The target is an amidophosphoribosyltransferase-like protein from Rikenellaceae. Its site is a patch of helices and loops that mixes nonpolar side chains with charged ones, and the starting design, a 72-residue minibinder, meets it with two helices and their connecting loop.

Target sequence: MECRWDLPMTGYALQEQNYVTELFAARLEFDHACALLFFESGDLRRLIHRLKYRSRADIARLMGEIFGYYLRQSPYYRDIDLLVPVPLHWFKRLIRGYNQAEEICRGMSRAMGIECDFSLVKRKRFTEQQARKETEERWDNVRGAFRYRGGDLSGRKLLLIDDVLTTGSTIEACGTELLKSGCRLNIATLAVAVRHRDGNTNSTLKS

Starting binder: MKMSEEELKLRAKEIITMFLIIAKDQFFAIMEDKDLTIEEKIQEFLKQAEKQLKYHIKRLKKLIKQYKEENK

This is the structural model for those sequences.
Amino acid sequence: MECRWDLPMTGYALQEQNYVTELFAARLEFDHACALLFFESGDLRRLIHRLKYRSRADIARLMGEIFGYYLRQSPYYRDIDLLVPVPLHWFKRLIRGYNQAEEICRGMSRAMGIECDFSLVKRKRFTEQQARKETEERWDNVRGAFRYRGGDLSGRKLLLIDDVLTTGSTIEACGTELLKSGCRLNIATLAVAVRHRDGNTNSTLKS
Amino acid sequence: MKMSEEELKLRAKEIITMFLIIAKDQFFAIMEDKDLTIEEKIQEFLKQAEKQLKYHIKRLKKLIKQYKEENK
């Protein structure tokens, strides 16, 4: 907690085009996309590594409140109808007892006054037999592990929320399922992992 | 203001630079995946790189078309 104010802010919530929008432009249909923090700057990475020994739902929720506060000020995220966290991955790291995306979502809900829905998309279960199948089939099972369980949401603006954006495969898979609802998809992650940067500035493409 | 030759050059450079940045970042992110074999990592990178390259080529074509129309 003592190093939170030093975290590298992206400024992407106020930028219509940014690294996250470029990452997903070829992969998903969406209106807007952003991240709050740069993961690659070191500070957030060190904090997350130090927190792996215990559940820090309070920190995740507080970071969600901060994120929601910035999104609330943005013209691009003003009309969001529903916050949707990416369902818990069956990762070894997530066996710590909570879903960070859910807690981030709760914090954002408090700050933005927008409801969360934790049931629209479910993570498919798969058996050990399915997991031991051919390499390609195993790979598809991991990436396509979501199912949309909601009704028609045509025209509704959803904000899909996750903690750290790396390859974007999870968001792509989950977002693809959410789009079956007819919704207008928007994307927000707490952090984004960027290997190459031009510093801590919020520089984007020059017009 | 209609696009000058210098503006066309600048915008083309920005498109290519963004493709290279994303391709590099995706490669390293994929290589850090602990659940994939090296072959699976390379296959995933190729899939993503192809999508990104096609998208950025489309942006360049659109940019050139815009320039030609503004300078017809």

All structures and binding effects here are inferred by computation, not observed. Each design is made from, and compared with, the best so far, called the incumbent.

## Design 1: I21M and R59Y

I21M and R59Y in the binder are expected to lower affinity sharply. In the incumbent, Ile21 rests against target His196, and Arg59 forms a salt bridge with target Glu22. Tyrosine cannot supply that positive charge, and methionine is more flexible than isoleucine. The variant has no reliable placement on the target, and either substitution could be responsible.

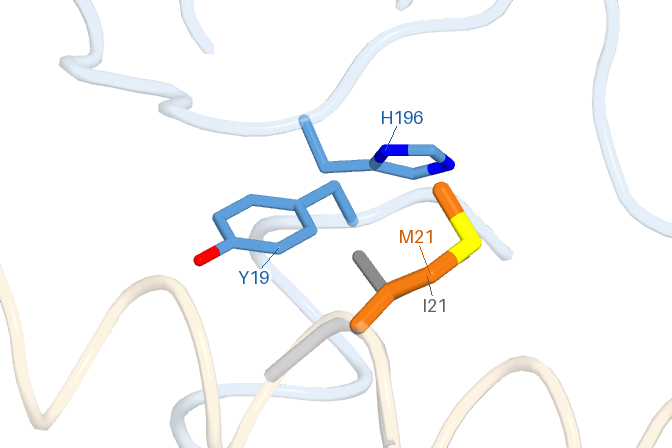
I21M overlaid on the incumbent's pose near target Tyr19 and His196, with the old side chain gray, the new one orange and target residues blue. The close-ups each come from a single predicted structure, whose polar contacts are dashed; the text goes by what most predictions agree on, which may be fewer bonds.

## Design 2: Q48Y, Q52D and Y55I

The binder is modified through Q48Y, Q52D and Y55I, and its predicted affinity falls steeply. The incumbent's Gln48 hydrogen-bonds to target Arg27, its Gln52 to the backbone of target Leu23, and its Tyr55 covers target Ala25 and Ala26. This whole stretch of helix 2 changes at once, and no dependable complex emerges to show which change matters.

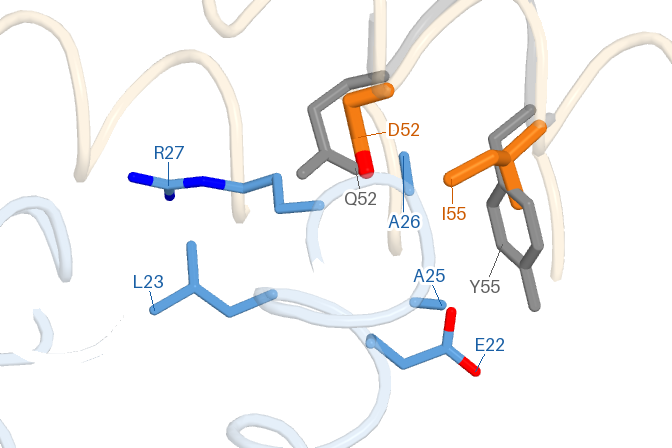
Y55I and Q52D overlaid on the incumbent's pose near target Leu23, Ala25 and Ala26.

## Design 3: Q26A, I30N and Y55Q

After Q26A, I30N and Y55Q, the binder is predicted to show a large loss in affinity. In helix 1, Gln26 hydrogen-bonds to the backbone of target Thr166 and Thr167, which alanine's side chain cannot do. Binder Ile30, which grazes target Thr167, and binder Tyr55 both give way to polar amides. Each change is a plausible cost, but the binding mode is too uncertain to separate them.

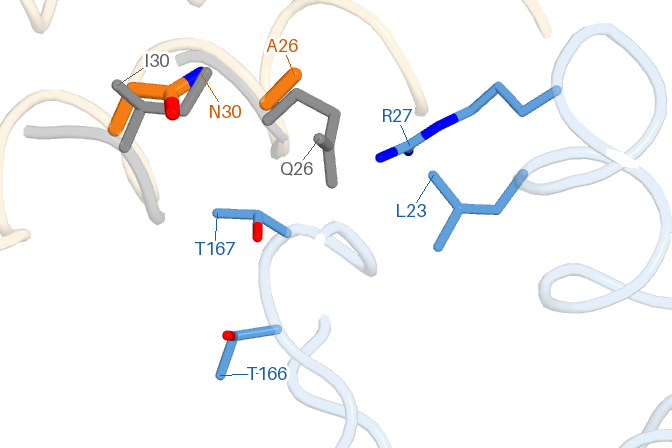
Q26A and I30N overlaid on the incumbent's pose near target Leu23, Thr166 and Thr167.

## Design 4: E14F and E44M

E14F with E44M versus the incumbent gives the incumbent a large advantage in predicted binding. Binder Glu14 lies against target Leu205, and binder Glu44 against target Trp139. Hydrophobic replacements look reasonable beside such partners, yet the variant finds no convincing position. The old contacts do not explain this.

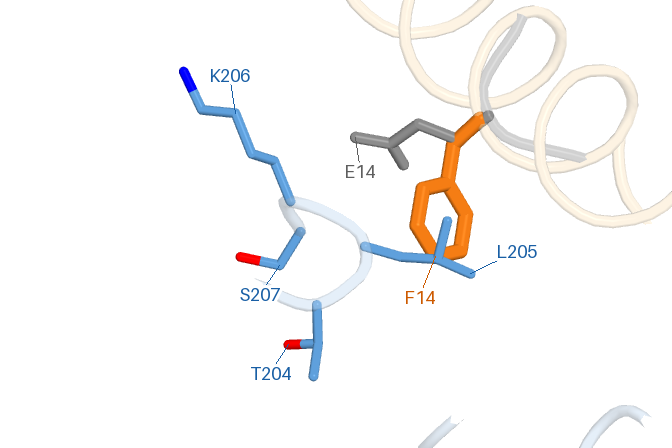
E14F overlaid on the incumbent's pose near target Leu205.

## Design 5: Q48V and Q52H

Q48V and Q52H in the binder are expected to raise affinity. Val48 gives up glutamine's hydrogen bond to target Arg27 but still leans on it, and binder Gln26 now bonds to that arginine. His52 keeps the bond to the backbone of target Leu23 and adds packing against target Leu23, Ala26 and Arg27. A ring that both donates a hydrogen bond and covers surface may suit this spot, though the credit belongs to the pair. This design becomes the incumbent.

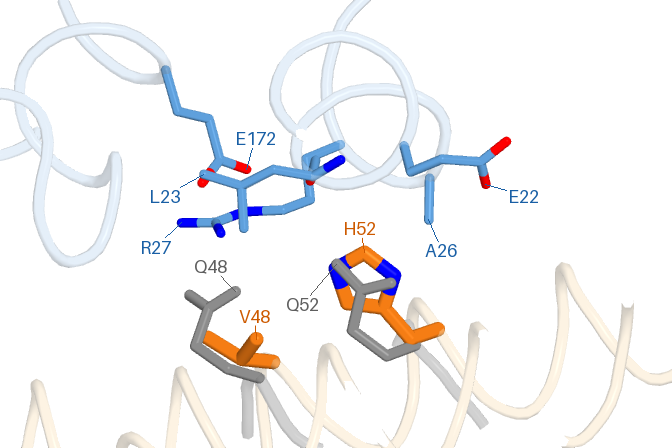
Q52H and Q48V near target Leu23, Ala26 and Arg27.

## Design 6: E44M and K51H

Through E44M and K51H the binder changes again, and its predicted affinity drops far below the incumbent's. Binder Glu44 now only brushes target Ser169, while binder Lys51 forms a salt bridge with target Glu172. Histidine, shorter and mostly neutral, is a poor replacement for that lysine. However, the complex is poorly defined, and E44M also appears in design 4, so both remain suspects.

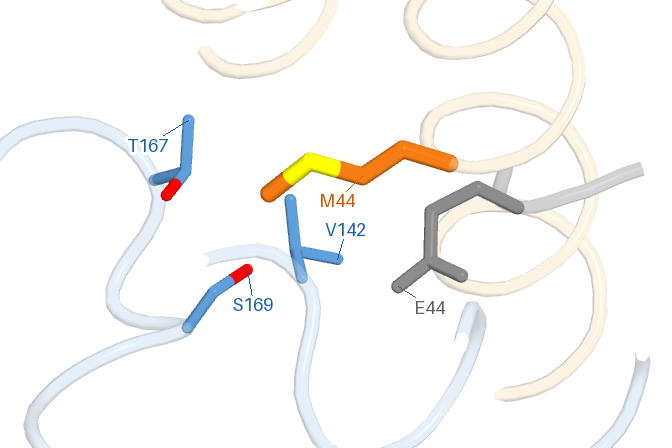
E44M near target Val142, Thr167 and Ser169.

## Design 7: I22N

After I22N, the binder is expected to suffer a large loss in affinity. Ile22, in helix 1, nestles against target Glu22 and Leu23, and with asparagine there no trustworthy arrangement is found. This substitution stands alone, so the position clearly matters to the prediction. The likely reason is that a polar amide is costly to bury against leucine.

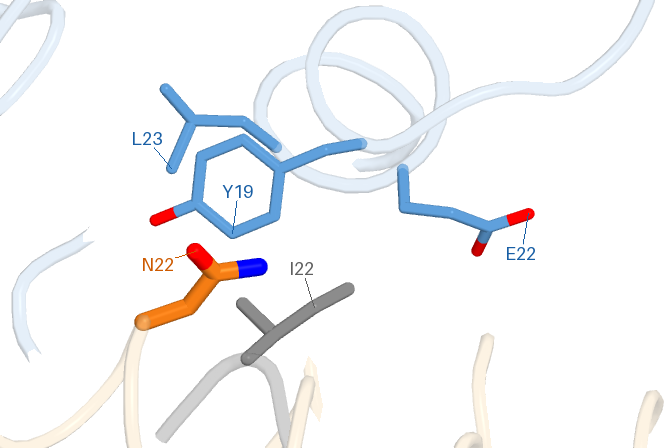
I22N near target Tyr19, Glu22 and Leu23.

## Design 8: I22M and Q26E

Set against the incumbent, I22M with Q26E is at a large disadvantage in predicted binding. Methionine keeps binder position 22 nonpolar but loses isoleucine's branched shape. Binder Gln26 bonds to target Arg27 and the backbone of target Thr166 and Thr167; glutamate might suit the arginine, but it cannot donate hydrogen bonds. The variant's placement is unresolved, so these explanations remain tentative.

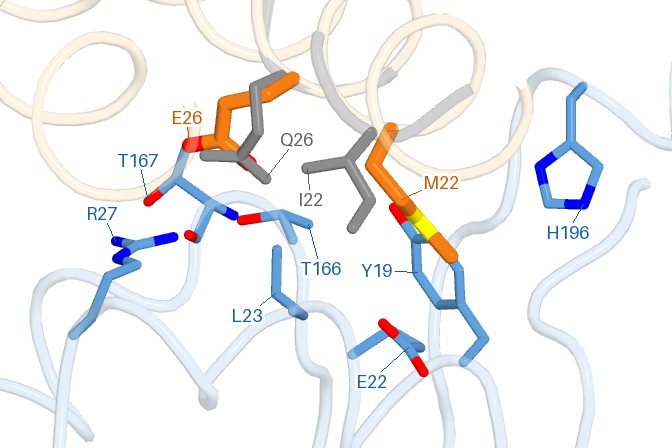
Q26E and I22M overlaid on the incumbent's pose near target Leu23, Arg27, Thr166 and Thr167.

## Design 9: K47V and K51H

K47V and K51H in the binder are expected to reduce affinity greatly. Binder Lys47 sits near the like charge of target Arg143, so valine might relieve repulsion, but the salt bridge from binder Lys51 to target Glu172 is sacrificed too. No credible complex results. Sharing K51H with design 6 points toward that bridge, without isolating it.

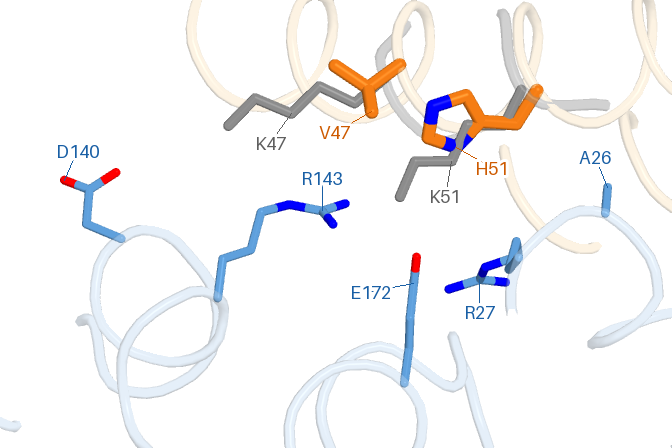
K47V and K51H near target Arg143 and Glu172.

## Design 10: F28E and Q66E

With F28E and Q66E, the binder's predicted affinity falls. Binder Glu28 lies along target Arg195, as Phe28 does, but gains no salt bridge. Binder position 66 has no lasting target contact in either form. A nonpolar side chain may better suit the arginine's hydrocarbon stem, although an indirect effect of Q66E cannot be excluded.

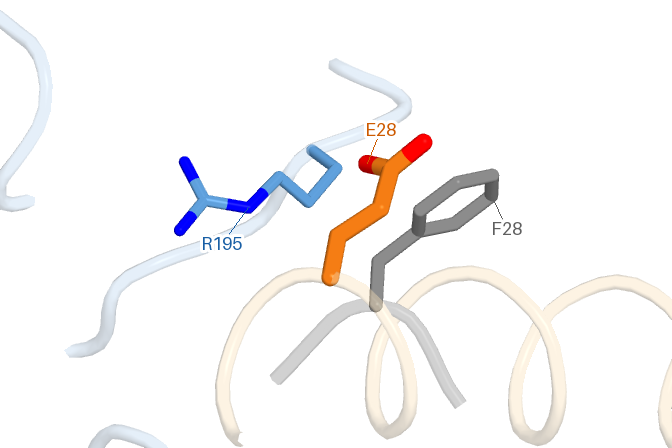
F28E beside target Arg195.

## Design 11: I30F and E40D

After I30F and E40D, the binder is predicted to lose affinity relative to the incumbent. Binder Phe30 settles onto target Thr167, which Ile30 only grazes. Binder Ala29 also gains contact with that threonine, and binder Lys51 with target Arg27. In helix 2, Asp40 skims target Glu136, whereas Glu40 skims target Thr135. Added packing does not explain a loss; aspartate's nearby like charge or its weaker helix preference might.

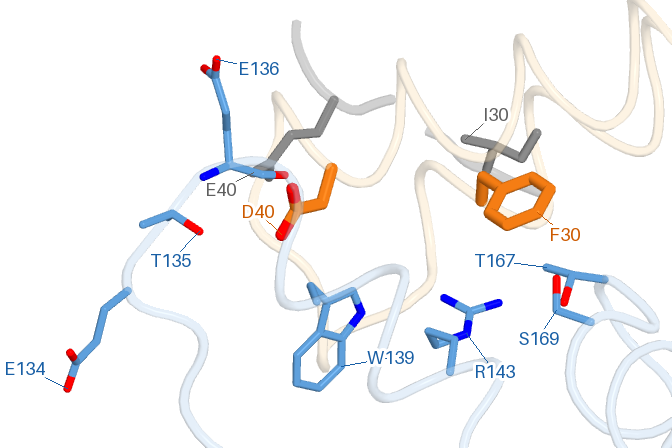
E40D and I30F near target Thr135, Glu136 and Thr167.

## Design 12: E32D and H52L

E32D with H52L versus the incumbent leaves the incumbent far ahead in predicted binding. Binder Asp32 preserves the salt bridge to target Arg195. Binder Leu52, however, loses histidine's backbone hydrogen bond and packing, making only glancing contact with target Glu22 and Leu23. Neighbors shift too: binder His56 gains a bond to target Glu22, while binder Tyr55 leaves target Ala26. The contacts make H52L the likelier cause.

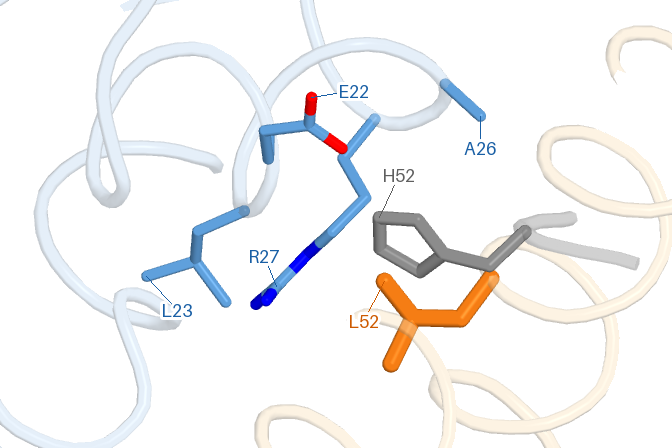
H52L near target Glu22, Leu23, Ala26 and Arg27.

## Design 13: M18W, F28M and D35F

M18W, F28M and D35F in the binder are expected to increase affinity. In helix 1, Met18 touches target Glu22, whereas the broad ring of Trp18 also reaches target Tyr19 and Leu205. Binder Met28 stays on target Arg195, and Phe35, in the binder's loop, hydrogen-bonds to target Arg138 through its backbone. Binder Ile22 gains contact with target Tyr19, while binder Gln26 loses its bond to target Thr166. Tryptophan's wider coverage is an appealing explanation, but it is not tested alone. All three substitutions carry forward.

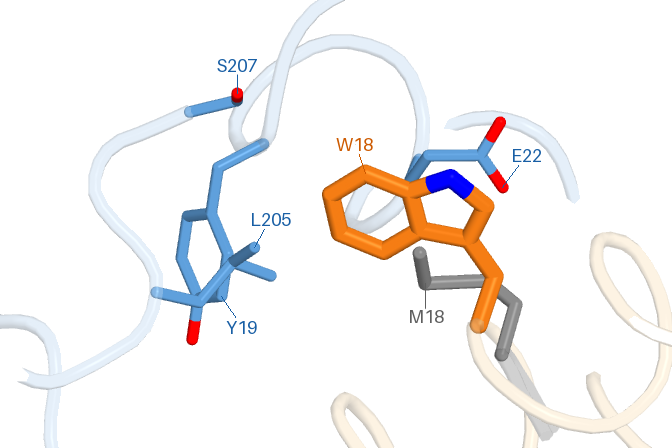
M18W near target Tyr19, Glu22 and Leu205.

## Design 14: W18D and I21E

The binder is altered through W18D and I21E, and its predicted affinity plunges. In the incumbent, Trp18 and Ile21 together cover target Tyr19, Glu22, His196 and Leu205. Neither acidic replacement holds any lasting contact, and the salt bridge from binder Arg59 to target Glu22 disappears. A new hydrogen bond from binder Glu44 to target Ser169 does not compensate. This patch appears to favor nonpolar bulk over negative charge.

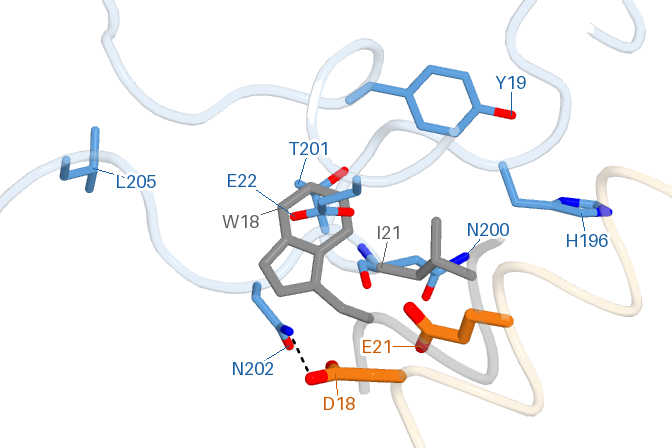
W18D and I21E near target Tyr19, Glu22, His196 and Leu205.

## Design 15: I30F

After I30F, the binder is predicted to gain affinity over the incumbent. Where Ile30 hardly reaches target Thr167, the larger Phe30 presses against both it and target Val142, probably filling spare room. Binder Gln26 recovers its bond to target Thr166, and binder Ala29 and Leu36 gain packing. This suggests that the loss in design 11 comes from E40D or from the different background. I30F joins the incumbent.

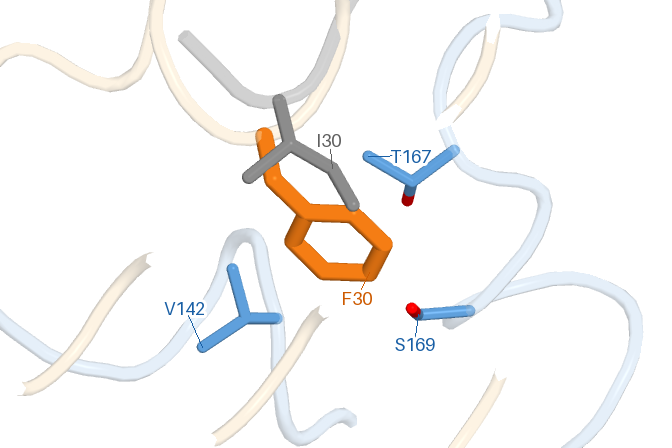
I30F near target Val142 and Thr167.

## Design 16: Y55I

Y55I versus the incumbent gives the incumbent the advantage in predicted binding. Binder Ile55 still touches target Ala25 and Ala26, but binder Phe30 loses target Val142 and binder His52 loses target Arg27, while binder Ile21 gains target Tyr19. Tyrosine's flat ring may help seat the whole binder in a way that isoleucine does not.

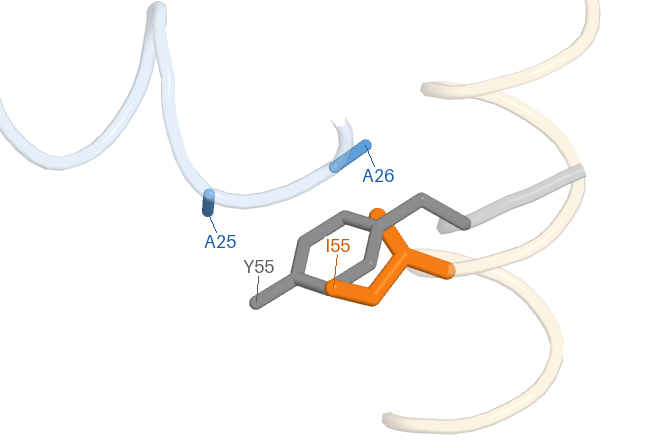
Y55I beside target Ala25 and Ala26.

## Design 17: M28L

M28L in the binder is expected to leave affinity essentially intact. Leucine lies against target Arg195 just as methionine does, consistent with a position that accepts different nonpolar shapes. The incumbent keeps Met28.

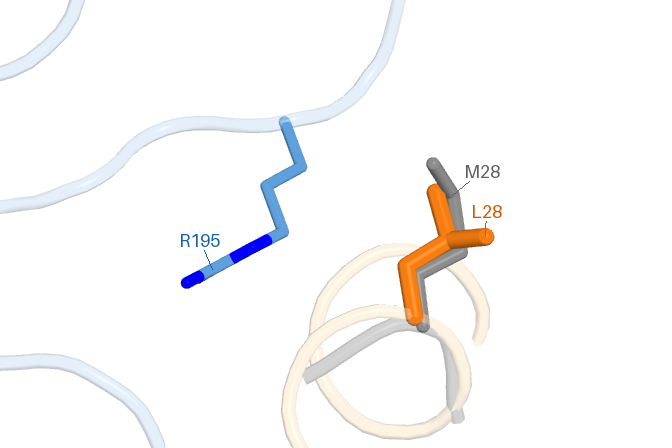
M28L beside target Arg195.

## Design 18: E32V, V48R and K51Q

Through E32V, V48R and K51Q, the binder's predicted affinity falls heavily. The incumbent's salt bridges from Glu32 to target Arg195 and from Lys51 to target Glu172 both lose their charge, and binder position 48 brings a positive charge toward target Arg27. All three look unfavorable, but the variant has no well-defined fit and their shares are unknown.

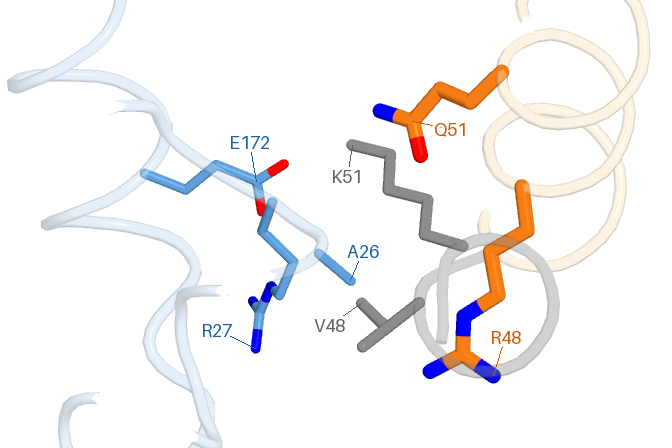
V48R and K51Q overlaid on the incumbent's pose near target Arg27 and Glu172.

## What the target wants

The overall best is design 15, which carries M18W, F28M, I30F, D35F, Q48V and Q52H. Its interface is modelled with confidence, and it is predicted to bind far better than the start.

Final binder: MKMSEEELKLRAKEIITWFLIIAKDQFMAFMEDKFLTIEEKIQEFLKVAEKHLKYHIKRLKKLIKQYKEENK

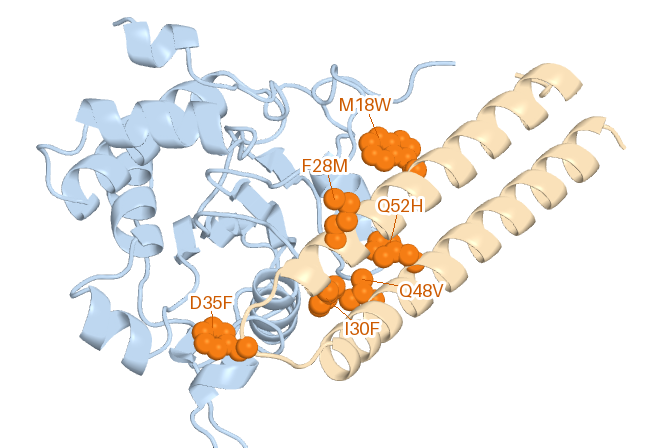
The final complex, with the target pale blue, the binder pale orange and side chains that differ from the start as orange spheres.

Along binder helix 1, the predictions favor nonpolar coverage: Trp18, Ile21 and Ile22 over target Tyr19, Leu23, His196 and Leu205, methionine or leucine at 28 on target Arg195, and Phe30 against target Val142 and Thr167. Along helix 2, they favor compact Val48, hydrogen-bonding His52 and aromatic Tyr55 around target Leu23 to Arg27. Single substitutions support the preferences at binder positions 22, 30 and 55 and the tolerance at 28; the rest are inferred from combinations.

The favored design also keeps its polar anchors. Binder Gln26 bonds to the target backbone, as does binder Asp25, which is never varied. Binder Glu32, Glu40, Glu44, Lys51 and Arg59 pair with target Arg195, Arg138, Arg143, Glu172 and Glu22, respectively. The predictions argue against polar or acidic side chains in the patch at binder positions 18 to 22, against replacing Tyr55 with isoleucine, and, less directly, against trading hydrogen bonds or salt bridges for hydrophobicity with no gain in fit.